The binder covers a strongly basic patch on its target, a DUF4276 family protein from Pseudomonadota. A helix there presents lysine, arginine, histidine and isoleucine side chains, while neighbouring loops supply more arginines, a tyrosine and a glycine-rich stretch of backbone.

Target sequence: MVKVGFIVEGETEKIIIQSSKFRNFLQNYGYELLDPVIDATGGGNLLPKNIQQYIDRIQINQPDKIFVLTDLENDTSSETLRKRISHPDIEVVFIAVKAIEAWFLADTQAMVKFLRTDDFIEQFPEQTPDKPWDRIKEIINQLNVRGAGSKVILAKRMIKHYEFSIENSANHPHCPSAKEFIDYFRE

Starting minibinder, 63 residues: GPTEEGLNAEVSRLLDVLFDAQGPAIDDALDAIDAFLDTLDPAQRQYYGELIADFVEAKRPQL

Folding the sequences together gives this model.
């Protein structure tokens, strides 16, 4: 088993990465997720001057590989963001294009359960006009369904009841950031 | 009154307790949720009640 550690931008990412579904996915491909997943509490704390403290914490558990998962903010390219978050001990910087909530929009089955609708698809989850969280709130208002709560509450609900998985997001025809993430571990 | 952020944090904590609860602890977690909802005005009670209803119903014993 290859031992892997994750440093993530926020609590939503931490919940998803620590989920039973993602742990089982990693185990099926020969990886063991080390606890705890480190929540950097914002993308600014992933920058080179700040990330060393999180690297040091994760190294205590002696991972074979260290990964970063962070959101791509508006007007920043993935290439630019990867250059800004660089460290010799980081194996890969994974980027959720737009934001991690795009991966919820990309899991059609989980969204159908959440929205209690027979039919839903977000055609381009990574190309919402505004933030994907704003798109989720817009869909809720348009369908007049129960609210999402907060980003953290939605993540917990998606994981625990609506069967969200990153694998489902990766199967979306137009969510390449989730596909790249999943395909890394399948190789 | 508590802020929306504060209410969301409390709901998140109550859900964690419910998700981890087994056996008799399930009833305690459900009681804590009911007590929380009882502190809210009618609109807030409806909003948070509907938000968590699927999880509450999944944990209730079958009759």
């Amino acid at each position: 088993m290859v031992k892997v550690g994750f440093i993530v931008e926020g609590e939503t990412e931490k919940i998803i990465i620590q989920s039973s579904k993602f742990r089982n996915f990693l185990q099926n491909y020969g990886y063991e997720l080390l606890d705890p997943v480190i929540d950097a509490t914002g993308g600014g704390n992933l920058l080179p001057k700040n990330i060393q403290q999180y690297i040091d914490r994760i190294q205590i558990n002696q991972p074979d590989k260290i990964f970063v998962l962070t959101d791509l903010e508006n007007d920043t390219s993935s290439e630019t963001l990867r250059k800004r978050i660089s460290h010799p001990d980081i194996e890969v910087v994974f980027i959720a294009v737009k934001a991690i909530e795009a991966w919820f929009l990309a899991d059609t089955q989980a969204m159908v359960k959440f929205l209690r609708t027979d039919d839903f698809i977000e055609q381009f989850p990574e190309q919402t006009p505004d933030k994907p969280w704003d798109r989720i709130k817009e869909i809720i208002n348009q369908l007049n369904v129960r609210g999402a709560g907060s980003k953290v509450i939605l993540a917990k609900r998606m994981i625990k009841h609506y069967e969200f998985s990153i694998e489902n997001s990766a199967n979306h025809p137009h969510c390449p950031s989730a596909k790249e993430f999943i395909d890394y571990f399948r190789e | 009154g508590p802020t929306e952020e504060g209410l969301n944090a409390e709901v998140s904590r109550l859900l964690d307790v419910l998700f981890d609860a087994q056996g008799p602890a399930i009833d305690d977690a459900l009681d804590a949720i009911d007590a929380f909802l009882d502190t809210l005005d009618p609109a807030q009670r409806q909003y948070y009640g509907e938000l968590i209803a699927d999880f509450v119903e999944a944990k209730r014993p079958q009759l």

The binder meets this patch with helices 1 and 3. Each mutant is made from, and compared with, the best design so far, called the baseline. All structures and binding effects here come from computation, not measurement.

## Mutant 1: L51V

Q: Binder Leu51, in helix 3, rests against target Ile153 and Arg157 and makes a backbone hydrogen bond to Arg157. What does L51V do?

A: Computed binding goes down sharply, and the mutant cannot be placed reliably on the target. Valine may be too short to fill the space.

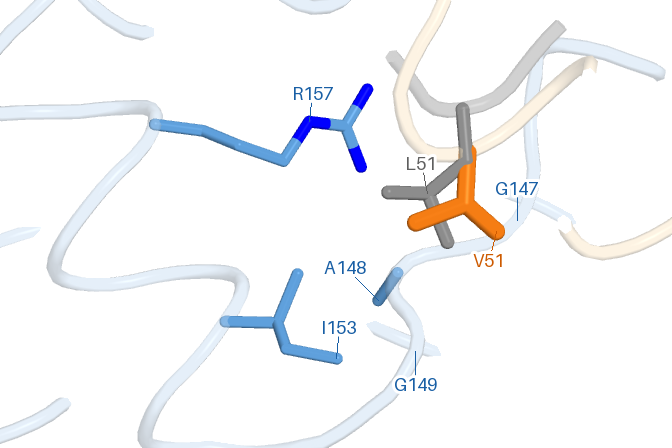
L51V beside target Gly147, Ile153 and Arg157, with the old side chain gray, the new one orange and target residues blue. In every panel, a dashed line is a polar contact in that particular model; the text follows the consensus of the predictions, so the two can differ.

## Mutant 2: D54Y

Q: Binder Asp54, in helix 3, forms salt bridges with target Arg116 and Arg146, touches His161 and Tyr162, and hydrogen-bonds to Tyr162. How does D54Y fare?

A: The swap is predicted to be very harmful. No dependable binding mode emerges, probably because a bulky, neutral ring cannot replace a carboxylate between arginines.

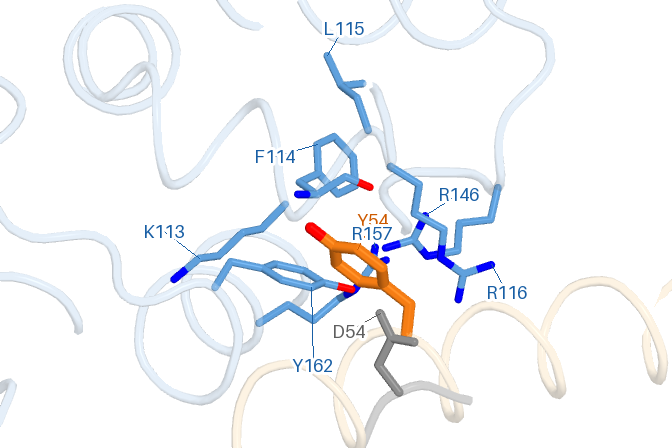
D54Y overlaid on the baseline pose, near target Arg116, Arg146 and Tyr162.

## Mutant 3: L51I

Q: L51I moves the branch point of the binder leucine lying against target Ile153 and Arg157. Does that matter?

A: The modelled interaction gets stronger, and this mutant becomes the baseline. Ile51 sits against target Gly147 and Arg157. It keeps leucine's hydrophobic volume in a shape that may fit better beside the loop.

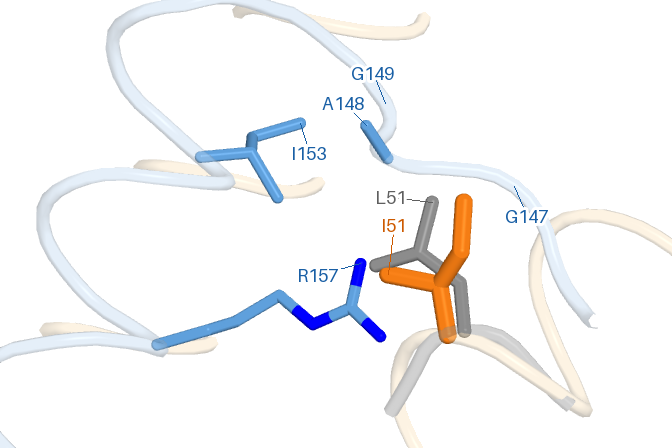
L51I with target Gly147, Ile153 and Arg157.

## Mutant 4: D16L/F19Y

Q: In binder helix 1, Asp16 forms a salt bridge with target Lys156, and Phe19 lies against Lys156 and Lys160. What follows from D16L/F19Y?

A: The pair is predicted to impair binding severely, leaving the binder's placement uncertain. Losing the salt bridge is a plausible cause, though this mutant does not separate the swaps.

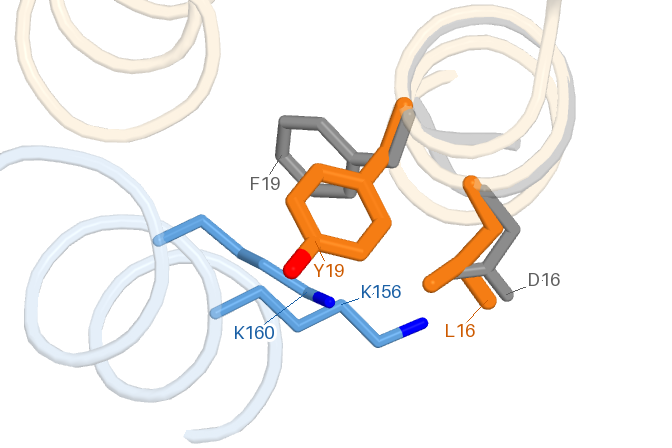
D16L/F19Y overlaid on the baseline pose, with target Lys156 and Lys160.

## Mutant 5: D16I/D54G

Q: Binder Asp16 pairs with target Lys156, and binder Asp54 with Arg116 and Arg146. What about D16I/D54G?

A: Computed binding goes far down, with no trustworthy arrangement of the complex. Both swaps remove acids facing a basic surface, and glycine may also loosen helix 3.

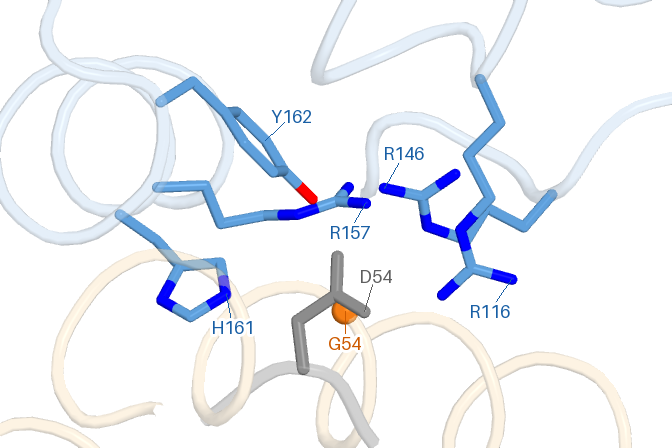
D54G overlaid on the baseline pose, near target Arg116, Arg146 and Tyr162.

## Mutant 6: Y47F

Q: Binder Tyr47, in helix 3, leans on target Gly147 and hydrogen-bonds to the backbone of Gly149. What is the effect of Y47F?

A: The modelled interaction gets weaker. Phe47 touches Gly149 but has no hydroxyl, so the missing hydrogen bond is the likely cost.

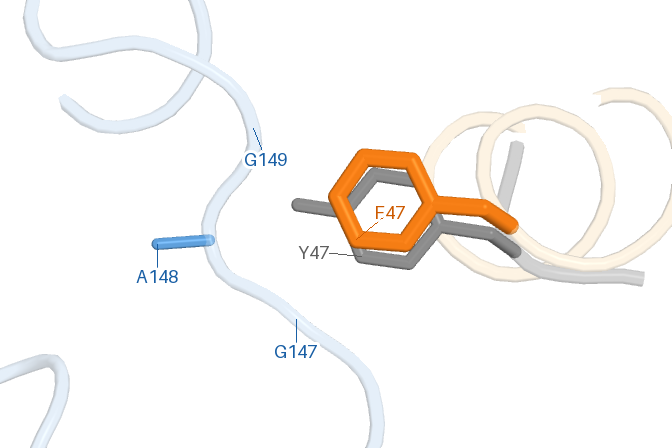
Y47F beside target Gly147, Ala148 and Gly149.

## Mutant 7: S12Q

Q: Binder Ser12, in helix 1, hydrogen-bonds to target Lys156. How does the longer polar side chain of S12Q compare?

A: It is predicted to be highly harmful, and the binder finds no well-defined position. Glutamine may overshoot a gap that serine spans neatly.

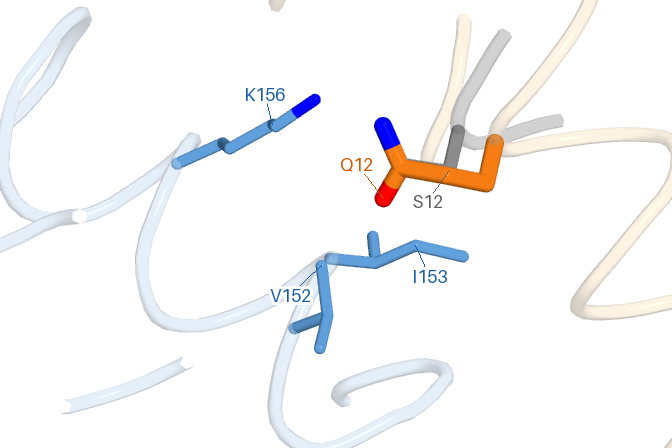
S12Q with target Val152, Ile153 and Lys156.

## Mutant 8: V11A/F19V

Q: Along binder helix 1, Val11 touches target Ile153, and Phe19 covers Lys156 and Lys160. What happens with V11A/F19V?

A: The modelled interaction gets much weaker, and its geometry is unreliable. Both swaps shrink nonpolar side chains, so lost packing at either site could be responsible.

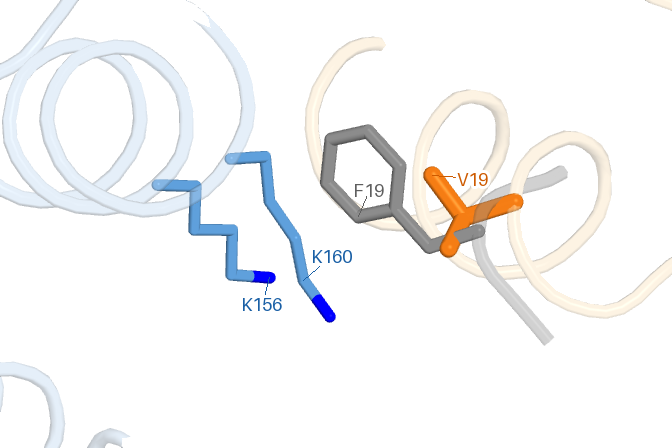
F19V with target Lys156 and Lys160.

## Mutant 9: E50D/I51L

Q: Binder Glu50, in helix 3, only grazes target Arg146, while Ile51 contacts Gly147 and Arg157. Where does E50D/I51L lead?

A: Computed binding goes down. Asp50 still just brushes Arg146. Leu51 meets target Ala148, Gly149 and Arg157, with a backbone hydrogen bond to the last, and binder Phe55 gains contact with Lys160. The result fits the earlier preference for isoleucine, although the shorter acid may contribute.

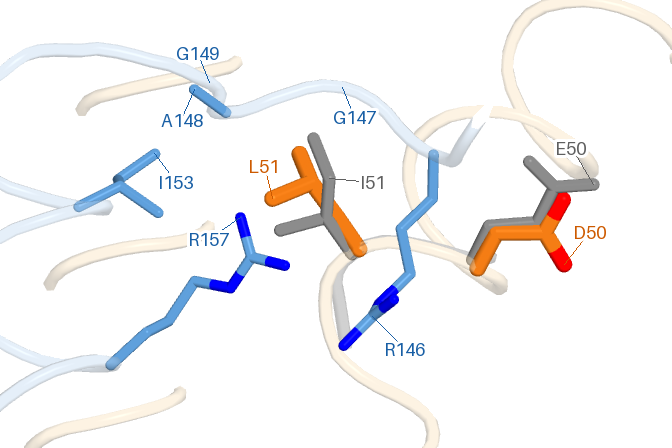
E50D/I51L near target Arg146, Ala148, Gly149 and Arg157.

## Mutant 10: I51S/D54S

Q: Binder Ile51 sits against target Gly147 and Arg157, and Asp54 bridges Arg116 and Arg146. What does I51S/D54S do?

A: It is predicted to impair binding greatly, and no convincing complex results. Hydrophobic bulk and negative charge disappear together, and either loss might explain this.

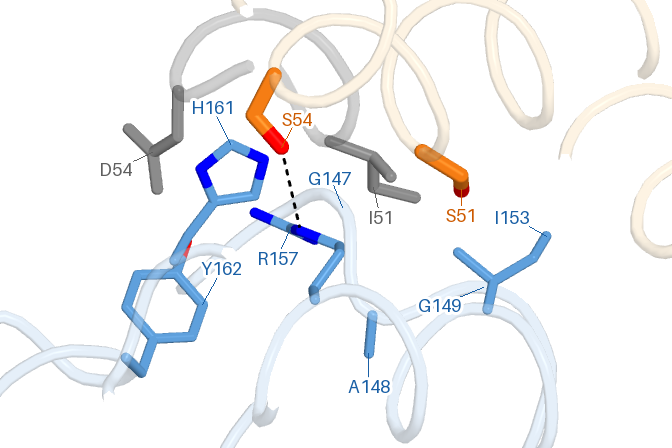
I51S/D54S with target Gly147, Arg157, His161 and Tyr162.

## Mutant 11: F55K

Q: Binder Phe55, in helix 3, presses against target Arg157 and His161. How does F55K fare?

A: Computed binding drops steeply, leaving the contacts uncertain. Lysine probably sacrifices aromatic packing while bringing positive charge to an already positive surface.

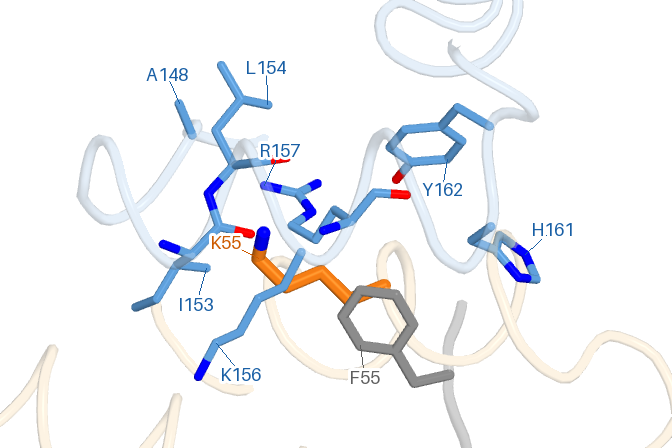
F55K overlaid on the baseline pose, near target Lys156, Arg157 and His161.

## Mutant 12: G6E/D27Q

Q: Neither Gly6 in binder helix 1 nor Asp27 in helix 2 touches the target consistently. What comes of G6E/D27Q?

A: The pair is predicted to be helpful and joins Ile51 in the baseline. Neither new residue makes a lasting target contact, so contacts do not explain the gain. Replacing glycine might steady helix 1, but neither swap is tested alone.

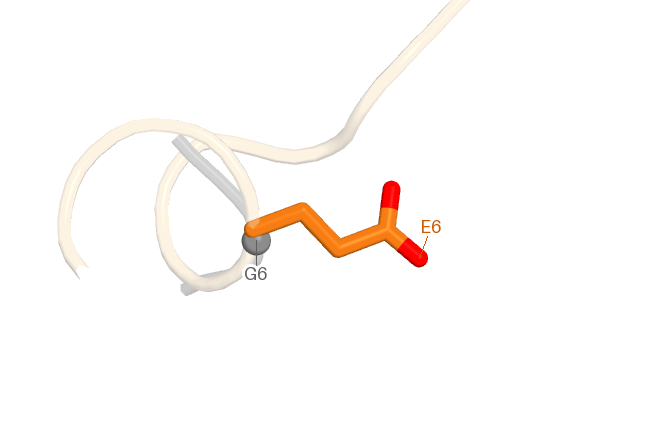
G6E, with no target residue near enough to show.

## Mutant 13: Y47F

Q: In this baseline, binder Tyr47 still touches target Gly147 and hydrogen-bonds to the Gly149 backbone. What does Y47F do here?

A: The modelled interaction gets far weaker. Phe47 contacts both glycines without the hydrogen bond, again suggesting that the ring cannot make up for the hydroxyl.

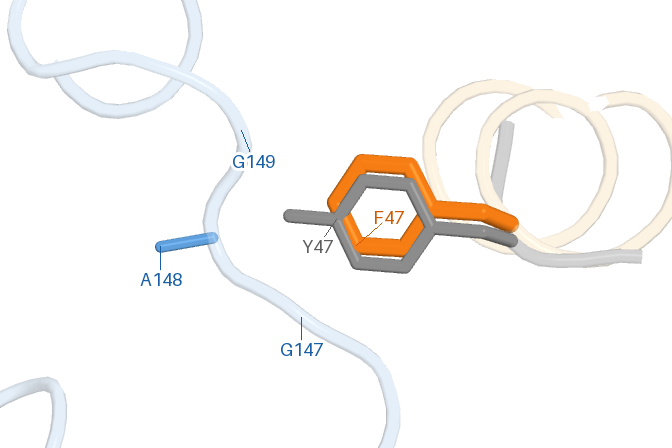
Y47F against target Gly147, Ala148 and Gly149.

## Mutant 14: E50Y

Q: Binder Glu50 now rests against target Arg146. What is the effect of E50Y?

A: Computed binding goes down a long way. Tyr50 still touches Arg146, so the loss may reflect glutamate's attraction to the basic patch, even without a salt bridge.

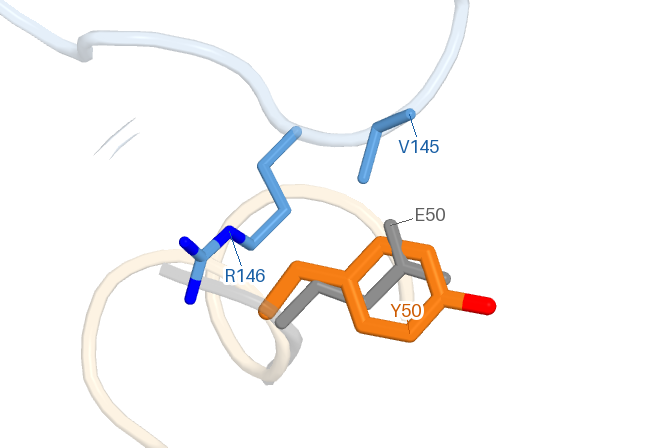
E50Y with target Val145 and Arg146.

## Mutant 15: I51Q

Q: Binder Ile51 contacts target Gly147 and Arg157, here with a backbone hydrogen bond to Arg157. How does I51Q compare?

A: This swap is predicted to be very harmful. Gln51 shifts to target Ala148, Gly149 and Ile153. Binder Phe55 gains contact with Lys156, but Tyr47 loses its Gly147 contact and Gly149 hydrogen bond. The polar side chain seems to disturb its neighbour's hold on the loop.

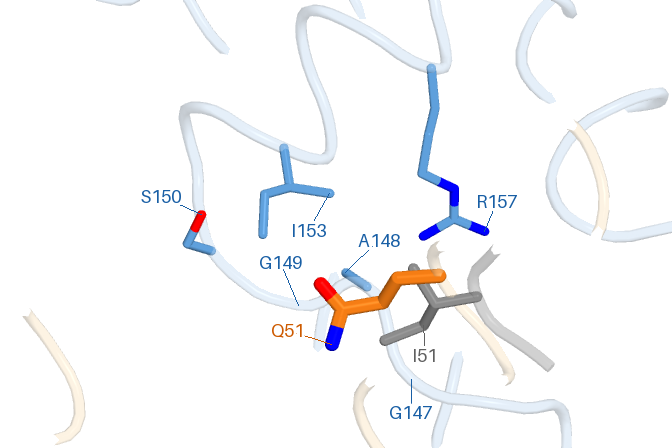
I51Q among target Gly147, Ala148, Gly149, Ile153 and Arg157.

## Mutant 16: F19Y

Q: Binder Phe19 lies against target Lys160. What happens with F19Y alone?

A: It is predicted to improve binding and enters the baseline. Tyr19 keeps the Lys160 contact, and binder Phe55 now also reaches Lys156. A ring with a polar tip may suit the lysine, although no new hydrogen bond appears. This points toward D16L as the trouble in mutant 4, albeit on a different baseline.

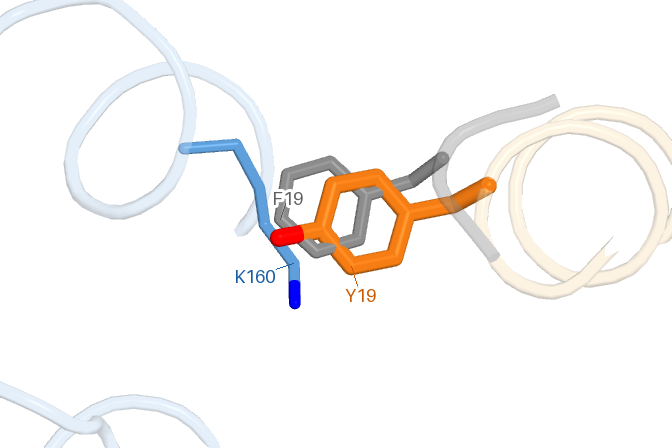
F19Y beside target Lys160.

## Mutant 17: I51Y

Q: I51Y puts an aromatic ring where binder Ile51 meets target Gly147 and Arg157. What results?

A: The modelled interaction gets much weaker, with no settled placement. Tyrosine is probably too large for the space between the target's loop and helix.

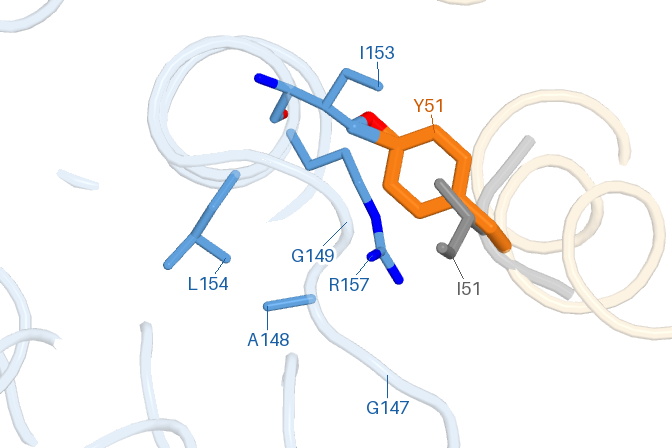
I51Y with target Gly147, Ile153, Leu154 and Arg157.

## Mutant 18: N8A/D16Y

Q: In binder helix 1, Asn8 touches target Ser150 and Ile153, and Asp16 pairs with Lys156. What does N8A/D16Y do?

A: Computed binding falls sharply, and the bound arrangement is unclear. The missing acid is again a suspect, but trimming Asn8 could also matter.

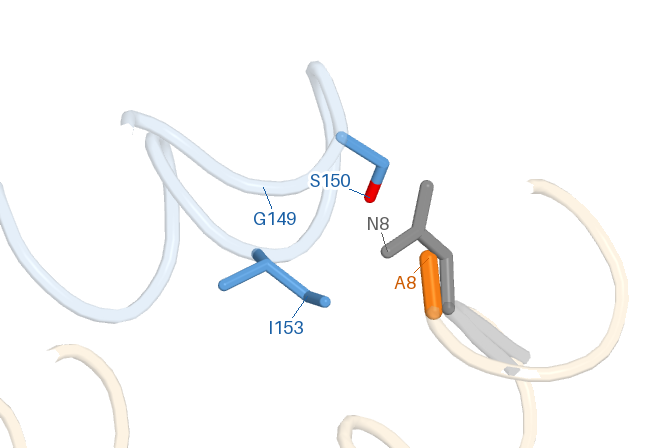
N8A overlaid on the baseline pose, with target Gly149, Ser150 and Ile153.

## The best design and the target's preferences

The best design overall is mutant 16, which carries G6E/F19Y/D27Q/L51I. It is predicted to bind far better than the start, with a confidently modelled interface.

Its sequence: GPTEEELNAEVSRLLDVLYDAQGPAIQDALDAIDAFLDTLDPAQRQYYGEIIADFVEAKRPQL

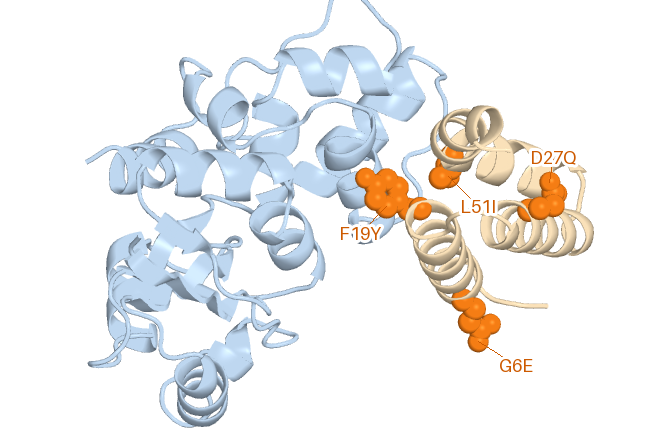
The whole final complex, with the target pale blue, the binder pale orange and side chains that differ from the start as orange spheres.

The predictions favor acids facing the target's basic residues: binder Asp54 between Arg116 and Arg146, Glu50 beside Arg146, and Asp16 at Lys156. The case for Asp16 is less direct, since it changes only alongside other swaps.

On binder helix 3, they favor a medium-sized hydrophobic residue at position 51, with isoleucine ahead of leucine. They also favor Tyr47, whose hydroxyl reaches the target's Gly149 backbone, and the ring of Phe55 against target Lys156, Arg157, Lys160 and His161. On helix 1, the preferences are for small, polar Ser12 at target Lys156 and Tyr19 at Lys160. Binder Asn8 and Val11 cover target Ile153, though their separate contributions are untested. Away from the interface, Glu6 and Gln27 are favored as a pair.

The predictions argue against removing the interface acids, placing lysine at position 55, dropping the Tyr47 hydroxyl, lengthening Ser12 to glutamine, or making position 51 smaller, polar or aromatic.